A minibinder against an OmpH family outer membrane protein

The binder covered a short, mostly helical patch on an OmpH family outer membrane protein from Hymenobacteraceae, where aromatic and aliphatic side chains lay among amides and positive charges. All structures and outcomes here were computed, and none was tested by experiment.

Target sequence: MLLLSLFLVSNLSQAQTPITQVHKAADKLTREMVSVLQLNEADAVQLYKYNRERFTKLATLQQQAAQLTQRQEDLKRSQLEQEYHERIFRILNAQQYVQYKRFKESRREFTQPTQVMASLGR

Starting binder: SDEDVEGLSKDELIELLKKLIDRLIDNAPSDYSEEEKKAIKAAMKAALPQLTPEDLRELIRQFRILEAYPEITVQDIVLFFVAFVAKKQAENQ

Structure prediction before any mutation:
């Protein structure tokens, strides 16, 4: 009983929620974007929310991928990316949008999201 | 500049924006056909009357910024415009 209880406590401690790791990665990206885009405090709060939501949806899609055809997966990814970009456009002015476009082209979180999400699962 | 739009009426701002929209959409990179560009221009112009004069002035300034960057595509301009209008509707209700 003690060994089983210690094992369960150890496994619960090591099995921190995947959502916590997902949110940490999203928040790191957000801090970089706030700096690059020079967002004010209100817009930064919104971007933290949007990036956490995007990363959470990508993580969910990653978990479902074995149960989807490639076409179904691509459609779901396209829809969540479109939703994210529409939200981002609402907080950016024209100059910030230009910087966002350049930033995206250099970042694996945008160019290789499936690979980034797979690395978080490990 | 800010000074060249400050004294314009709403109707004058709309006419300036119609010309700016034509130039932006015609000159930006895109895969859209000429018919698609025509529909895009018409839809953007039709939305202008719902904006306040202050919003129209801000849109002119923002579009002039976008015009300066050759990597800004027609799709970028459309998405920026849609988001701009949605943001201003939420603020002005």
């Amino acid at each position: 009983m003690l060994l089983l209880s210690l094992f369960l406590v150890s496994n619960l401690s090591q099995a921190q929620t995947p959502i916590t790791q997902v949110h940490k990665a999203a928040d790191k990206l957000t801090r970089e974007m706030v700096s690059v885009l020079q967002l004010n405090e209100a817009d930064a709060v919104q971007l933290y929310k949007y990036n956490r939501e995007r990363f959470t949806k990508l993580a969910t899609l990653q978990q479902q991928a074995a149960q989807l055809t490639q076409r179904q997966e691509d459609l779901k990814r396209s829809q969540l990316e479109q939703e994210y970009h529409e939200r981002i456009f609402r907080i950016l002015n024209a100059q910030q949008y230009v910087q966002y476009k350049r930033f995206k082209e250099s970042r694996r979180e945008f160019t290789q999201p499936t690979q980034v999400m797979a690395s978080l699962g490990r | 500049s800010d000074e060249d739009v400050e004294g314009l009426s709403k109707d004058e701002l709309i006419e300036l924006l119609k010309k700016l929209i034509d130039r932006l959409i015609d000159n930006a990179p895109s895969d859209y056909s000429e018919e698609e560009k025509k529909a895009i221009k018409a839809a953007m112009k039709a939305a202008l009357p719902q904006l306040t004069p202050e919003d129209l002035r801000e849109l002119i300034r923002q579009f002039r910024i976008l015009e300066a960057y050759p990597e800004i595509t027609v799709q970028d301009i459309v998405l920026f415009f849609v988001a701009f209008v949605a943001k201003k509707q939420a603020e002005n209700q």

At the start, binder residues Gln62, Ile65, Leu66 and Phe80 gathered around target Ala94. The binder's Tyr69, Glu71, Ile72 and Asp76 between them met target Gln95, Tyr97, Val98, Lys101 and Arg102, while its Leu79 and Ala83 lay against target Phe89. Each round mutated the best binder so far, called the template.

The first round, Y69L/L79A, was strongly disfavored by the calculation. The binder's loop residue Tyr69 had hydrogen bonded to target Gln95 and leaned on Val98 and Arg102, while Leu79, in helix 5, had touched target Phe89. The variant could not be placed reliably, so neither substitution could be singled out.

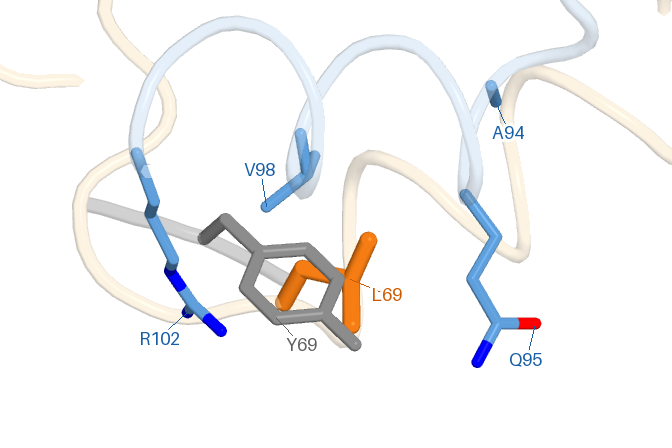
Y69L beside target Ala94, Gln95, Val98 and Arg102, with the old side chain gray, the new one orange and target residues blue. Throughout, dashed lines are the polar contacts of just the one model drawn; some don't hold up in repeat predictions, and the text doesn't count them.

Q62N/I65V/K87R/N92R was predicted to bind better and became the template. In binder helix 4, the shorter Asn62 kept the hydrogen bond to the target's Ala94 backbone, and Val65 still rested on Ala94 and Gln95. Binder Lys87 had only grazed target Arg90, whereas arginine hydrogen bonded to its backbone. That bond may have helped, though it was not tested separately. Binder position 92 made no lasting contact either way.

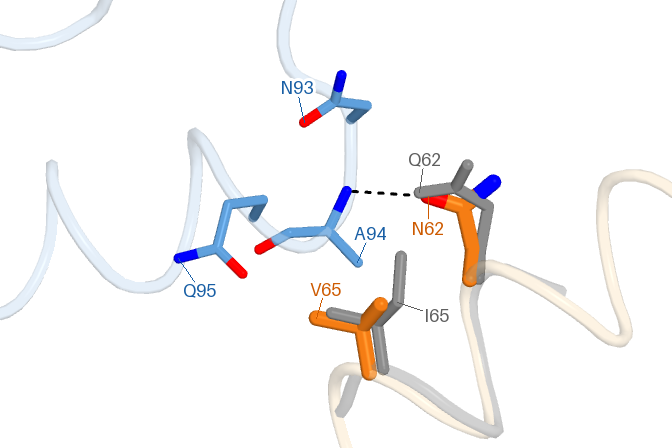
Q62N and I65V near target Asn93, Ala94 and Gln95.

I77T/V82T left predicted binding essentially unchanged and was not kept. Neither of these helix 5 positions engaged the target steadily before or after, which may explain why the more polar threonines were tolerated.

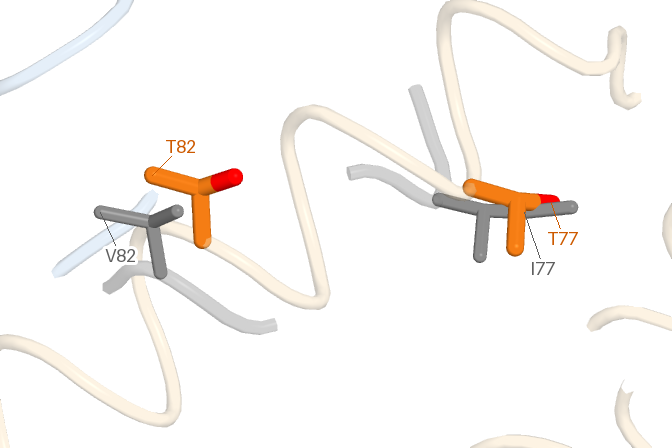
I77T and V82T, with no target residue close enough to draw.

Y69V/L79N was computed to be favorable and was carried forward. Val69 kept only the tyrosine's contact with target Val98, and Asn79 stayed against target Phe89. Binder Asp76 gained packing on target Lys101, binder Phe80 shifted from target Phe89 to Tyr97, and binder Glu71 lost its backbone hydrogen bond to Lys101. The tyrosine was evidently dispensable here, but the contacts did not explain why this pair fared better than leucine and alanine.

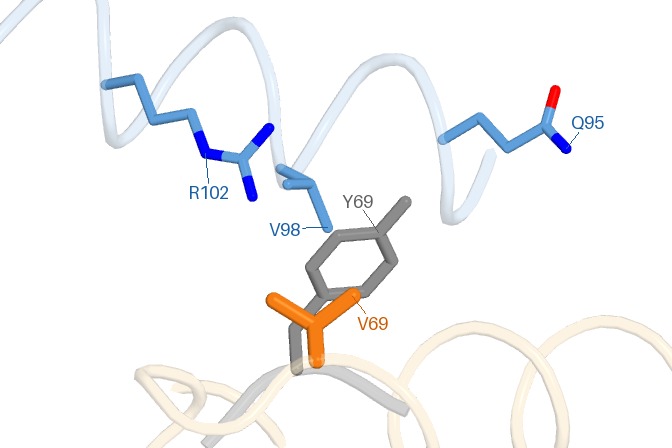
Y69V beside target Gln95, Val98 and Arg102.

I72R/F80I was expected to reduce affinity sharply, and no dependable complex emerged. Binder Ile72 had covered target Tyr97 and Val98, and Phe80 had spanned target Asn93, Ala94 and Tyr97. A charge on that nonpolar surface, the loss of a broad ring, or both could have been responsible.

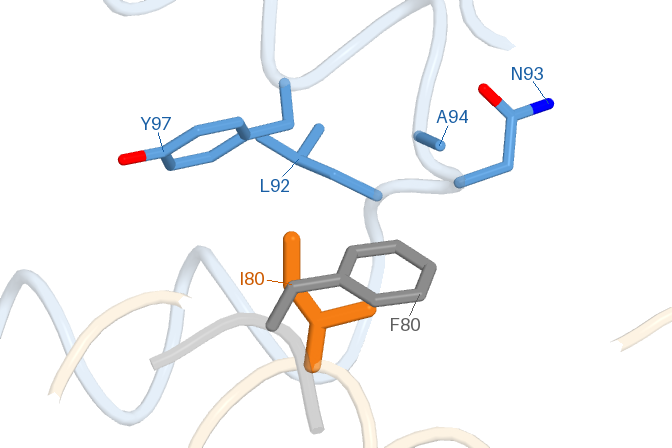
F80I near target Leu92, Asn93, Ala94 and Tyr97.

The calculation disfavored V69D/A83G. Binder Asp69 hardly reached target Val98, and Gly83 nearly lost alanine's contact with target Phe89 and Arg90. Binder Glu71 exchanged its salt bridge to target Arg102 for a backbone hydrogen bond to Lys101, and binder Arg87 settled against target Arg90. Thinner nonpolar packing probably outweighed the gains, and glycine also tends to destabilize helices.

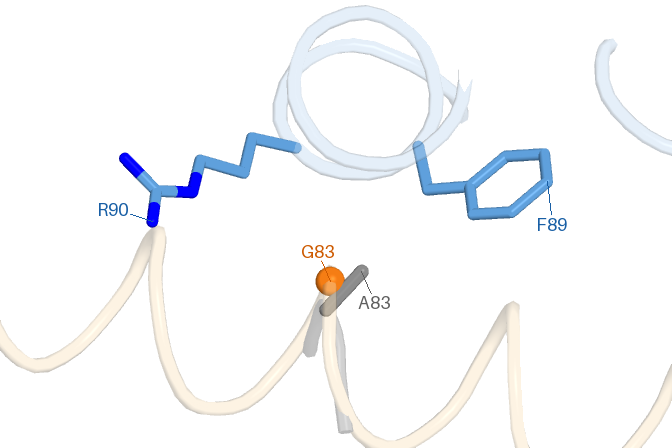
A83G opposite target Phe89 and Arg90.

D76E/F80Y was predicted to bind far worse, leaving the binder's position uncertain. Binder Asp76 had hydrogen bonded to target Tyr97 and formed a salt bridge with Lys101. Glutamate preserved the charge but lengthened its reach, while tyrosine added a hydroxyl to the ring beside target Ala94. Either addition may have upset a close fit.

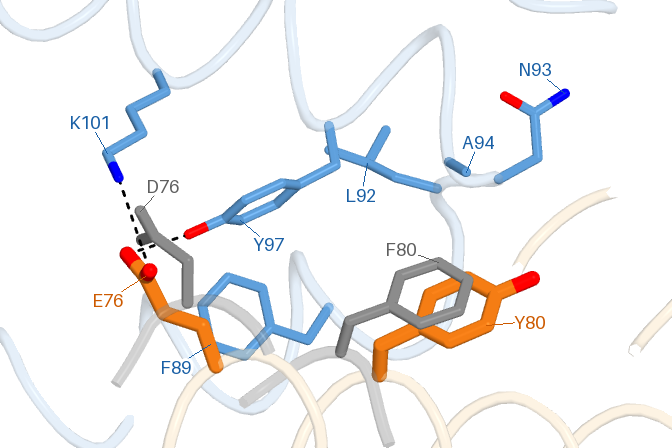
D76E and F80Y among target Phe89, Asn93, Ala94, Tyr97 and Lys101.

L66W/V69M was computed to be highly unfavorable. Binder Leu66 had touched only target Ala94; tryptophan also bonded to its backbone and reached Tyr97, while Met69 remained on target Val98. Binder Glu71 regained its backbone bond to target Lys101, but Asp76 lost packing there, and binder Phe80 left target Ala94 and Tyr97 for Phe89. The bulky indole may have made its contacts at the phenylalanine's expense.

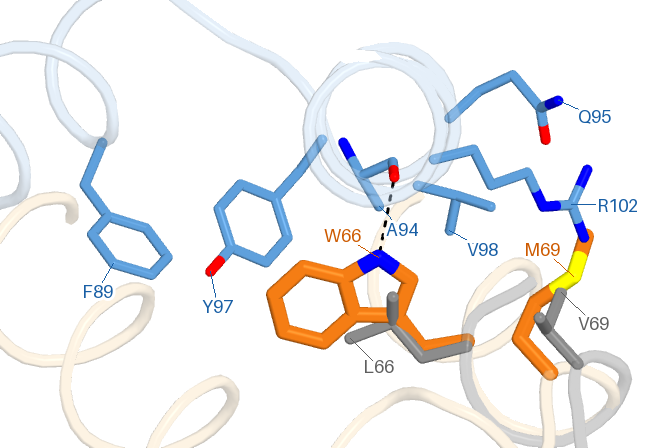
L66W and V69M near target Ala94, Gln95, Tyr97 and Val98.

K10R/I77T was strongly favored by the calculation and became the template. Neither binder position 10, in helix 2, nor position 77 held the target before or after. Binder Asn79, however, now packed against target Tyr97 and hydrogen bonded to it. The effect was presumably indirect, and the contacts did not reveal its route. I77T had earlier been neutral, but with another partner and template, so K10R could not take sole credit.

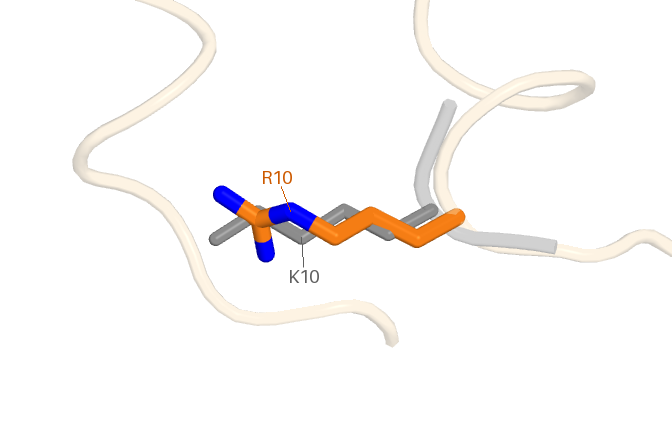
K10R, with no target residue near enough to show.

E71Y/F80L was predicted to bind much worse. Binder Tyr71 hydrogen bonded to the target's Val98 backbone and, through its own backbone, to Lys101, but gave up glutamate's salt bridge with Arg102. Leu80 touched target Phe89 and Tyr97 but left Asn93 and Ala94, and binder Asn79 lost Tyr97. The new bonds apparently could not offset these losses.

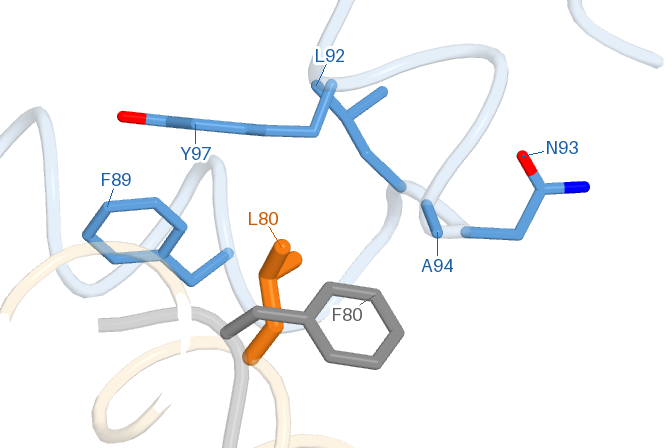
F80L among target Phe89, Asn93, Ala94 and Tyr97.

A large drop in affinity was expected for L66W/T73M. Binder Trp66 again bonded to the target's Ala94 backbone and reached Tyr97, while loop position 73 only brushed target Lys101 with either side chain. Binder Asn79 lost target Tyr97, and Asp76 lost its packing on Lys101. A second setback with tryptophan suggested that it disturbed its neighbors, although it was never tried alone.

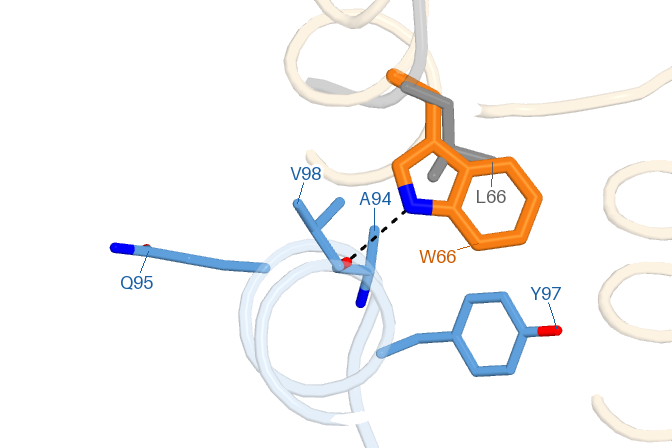
L66W beside target Ala94, Gln95, Tyr97 and Val98.

V65L/E71Q was heavily disfavored by the calculation and gave no trustworthy binding arrangement. Binder Val65 had sat on target Ala94 and Gln95, as isoleucine had before it, so leucine's different branching may have fitted poorly. Glutamine at 71 kept roughly the shape of glutamate but lacked the charge that had paired with target Arg102.

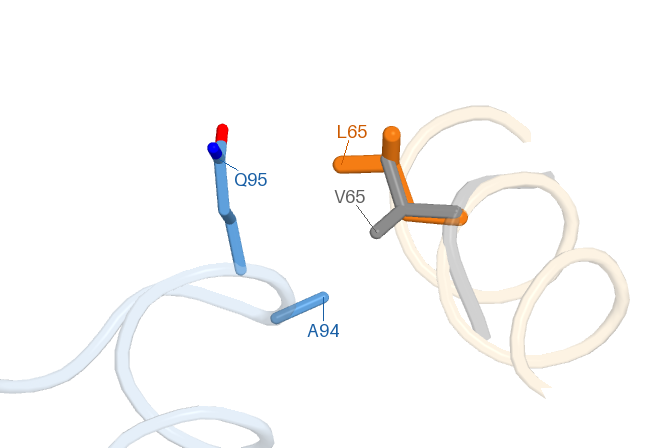
V65L next to target Ala94 and Gln95.

L66S/A83W was computed to be very unfavorable, and its docking remained unresolved. Serine removed much of the nonpolar surface that binder Leu66 had offered target Ala94. Tryptophan put a large ring where a methyl group had sufficed against target Phe89 and Arg90, plausibly crowding them.

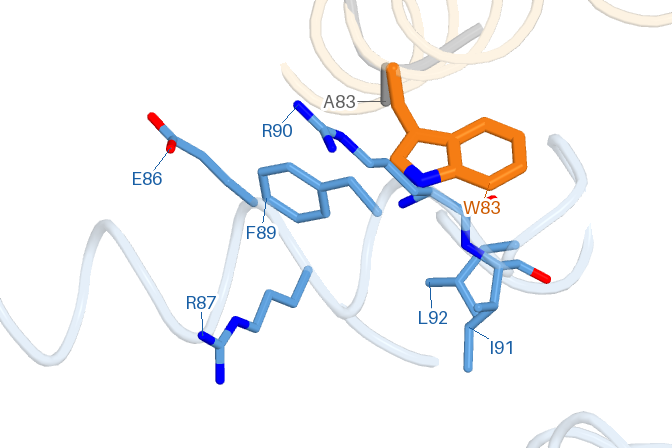
A83W laid onto the template's pose, near target Phe89, Arg90, Ile91 and Leu92.

L66E/E71R/D76E/A83V was predicted to bind far worse, with no credible complex. It placed a charge by target Ala94, turned the binder's partner for target Arg102 positive, lengthened the acid serving target Tyr97 and Lys101, and added bulk against target Phe89. Repulsion was a likely contributor, but the effects could not be separated.

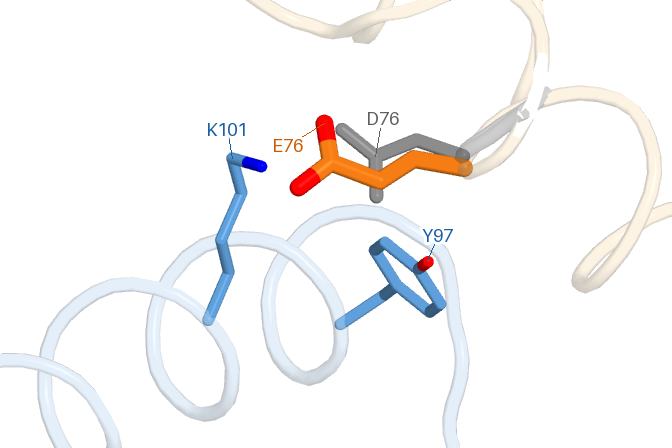
D76E laid onto the template's pose, beside target Tyr97 and Lys101.

For I72K/D76F, the calculation was again strongly unfavorable and found no reliable placement. Lysine put a positive charge where binder Ile72 had covered target Tyr97 and Val98. Phenylalanine could make neither Asp76's hydrogen bond to Tyr97 nor its salt bridge with target Lys101. Both changes probably mismatched the surface they faced.

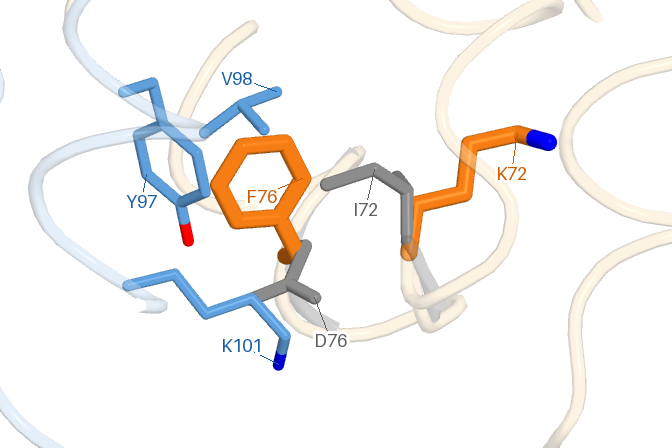
I72K and D76F laid onto the template's pose, near target Tyr97, Val98 and Lys101.

T73S/R87M was expected to reduce affinity greatly. Binder Ser73 lost threonine's faint contact with target Lys101, and Met87 only skimmed target Arg90, forfeiting arginine's hydrogen bond to its backbone. Binder Asn79 and Phe80 both lost target Tyr97, suggesting that changes at the edges had loosened the center.

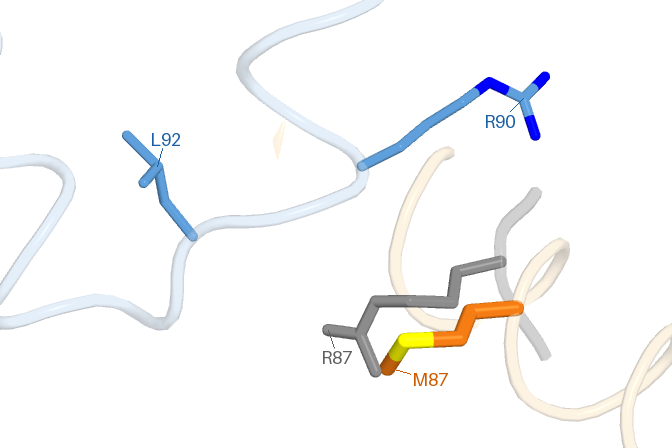
R87M near target Arg90 and Leu92.

E71M/D76L was predicted to bind much worse, and the model could not seat it with confidence. Nonpolar side chains replaced the binder acids that had paired with target Arg102 and Lys101, also removing Asp76's hydrogen bond to target Tyr97. Packing alone was probably a poor substitute beside these charged groups.

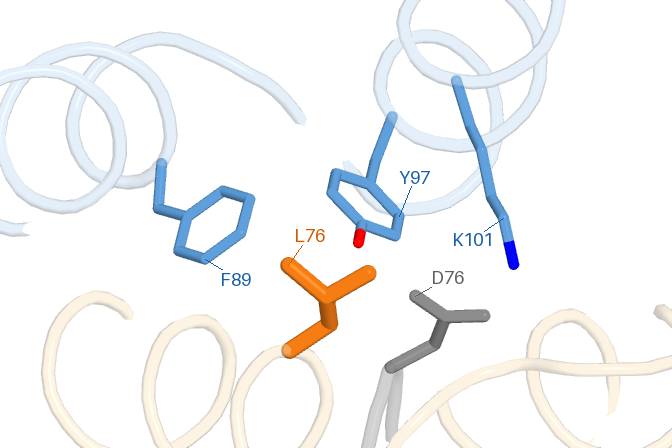
D76L laid onto the template's pose, near target Phe89, Tyr97 and Lys101.

The best design was the template formed by K10R/I77T, carrying K10R/Q62N/I65V/Y69V/I77T/L79N/K87R/N92R in all. It was predicted to bind far better than the starting binder, with a confidently modelled interface.

Final binder: SDEDVEGLSRDELIELLKKLIDRLIDNAPSDYSEEEKKAIKAAMKAALPQLTPEDLRELIRNFRVLEAVPEITVQDTVNFFVAFVARKQAERQ

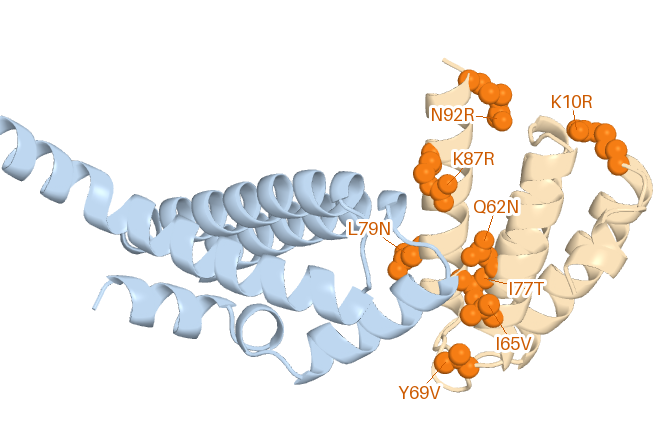
The whole final complex, with the target pale blue, the binder pale orange and side chains that differ from the start as orange spheres.

Overall, the predictions favored a close nonpolar fit around target Ala94, Tyr97 and Val98, supplied by binder Val65, Leu66, Val69, Ile72 and Phe80, with a small Ala83 against target Phe89 and Arg90. They favored acids at binder positions 71 and 76, specifically aspartate at 76, facing target Arg102 and Lys101. Hydrogen bonding groups completed the interface: binder Asn62 to the target's Ala94 backbone, Asn79 to Tyr97, and Arg87 to the Arg90 backbone.

The calculation disfavored variants with tryptophan at binder position 66 or 83, glycine at 83, charge at 66, 69 or 72, or any tested replacement of Glu71, Asp76 or Phe80. Because mutations always came in groups, these preferences remained inferences. New contacts were no guarantee of better predicted binding, particularly when the binder's existing hold on target Tyr97 was lost.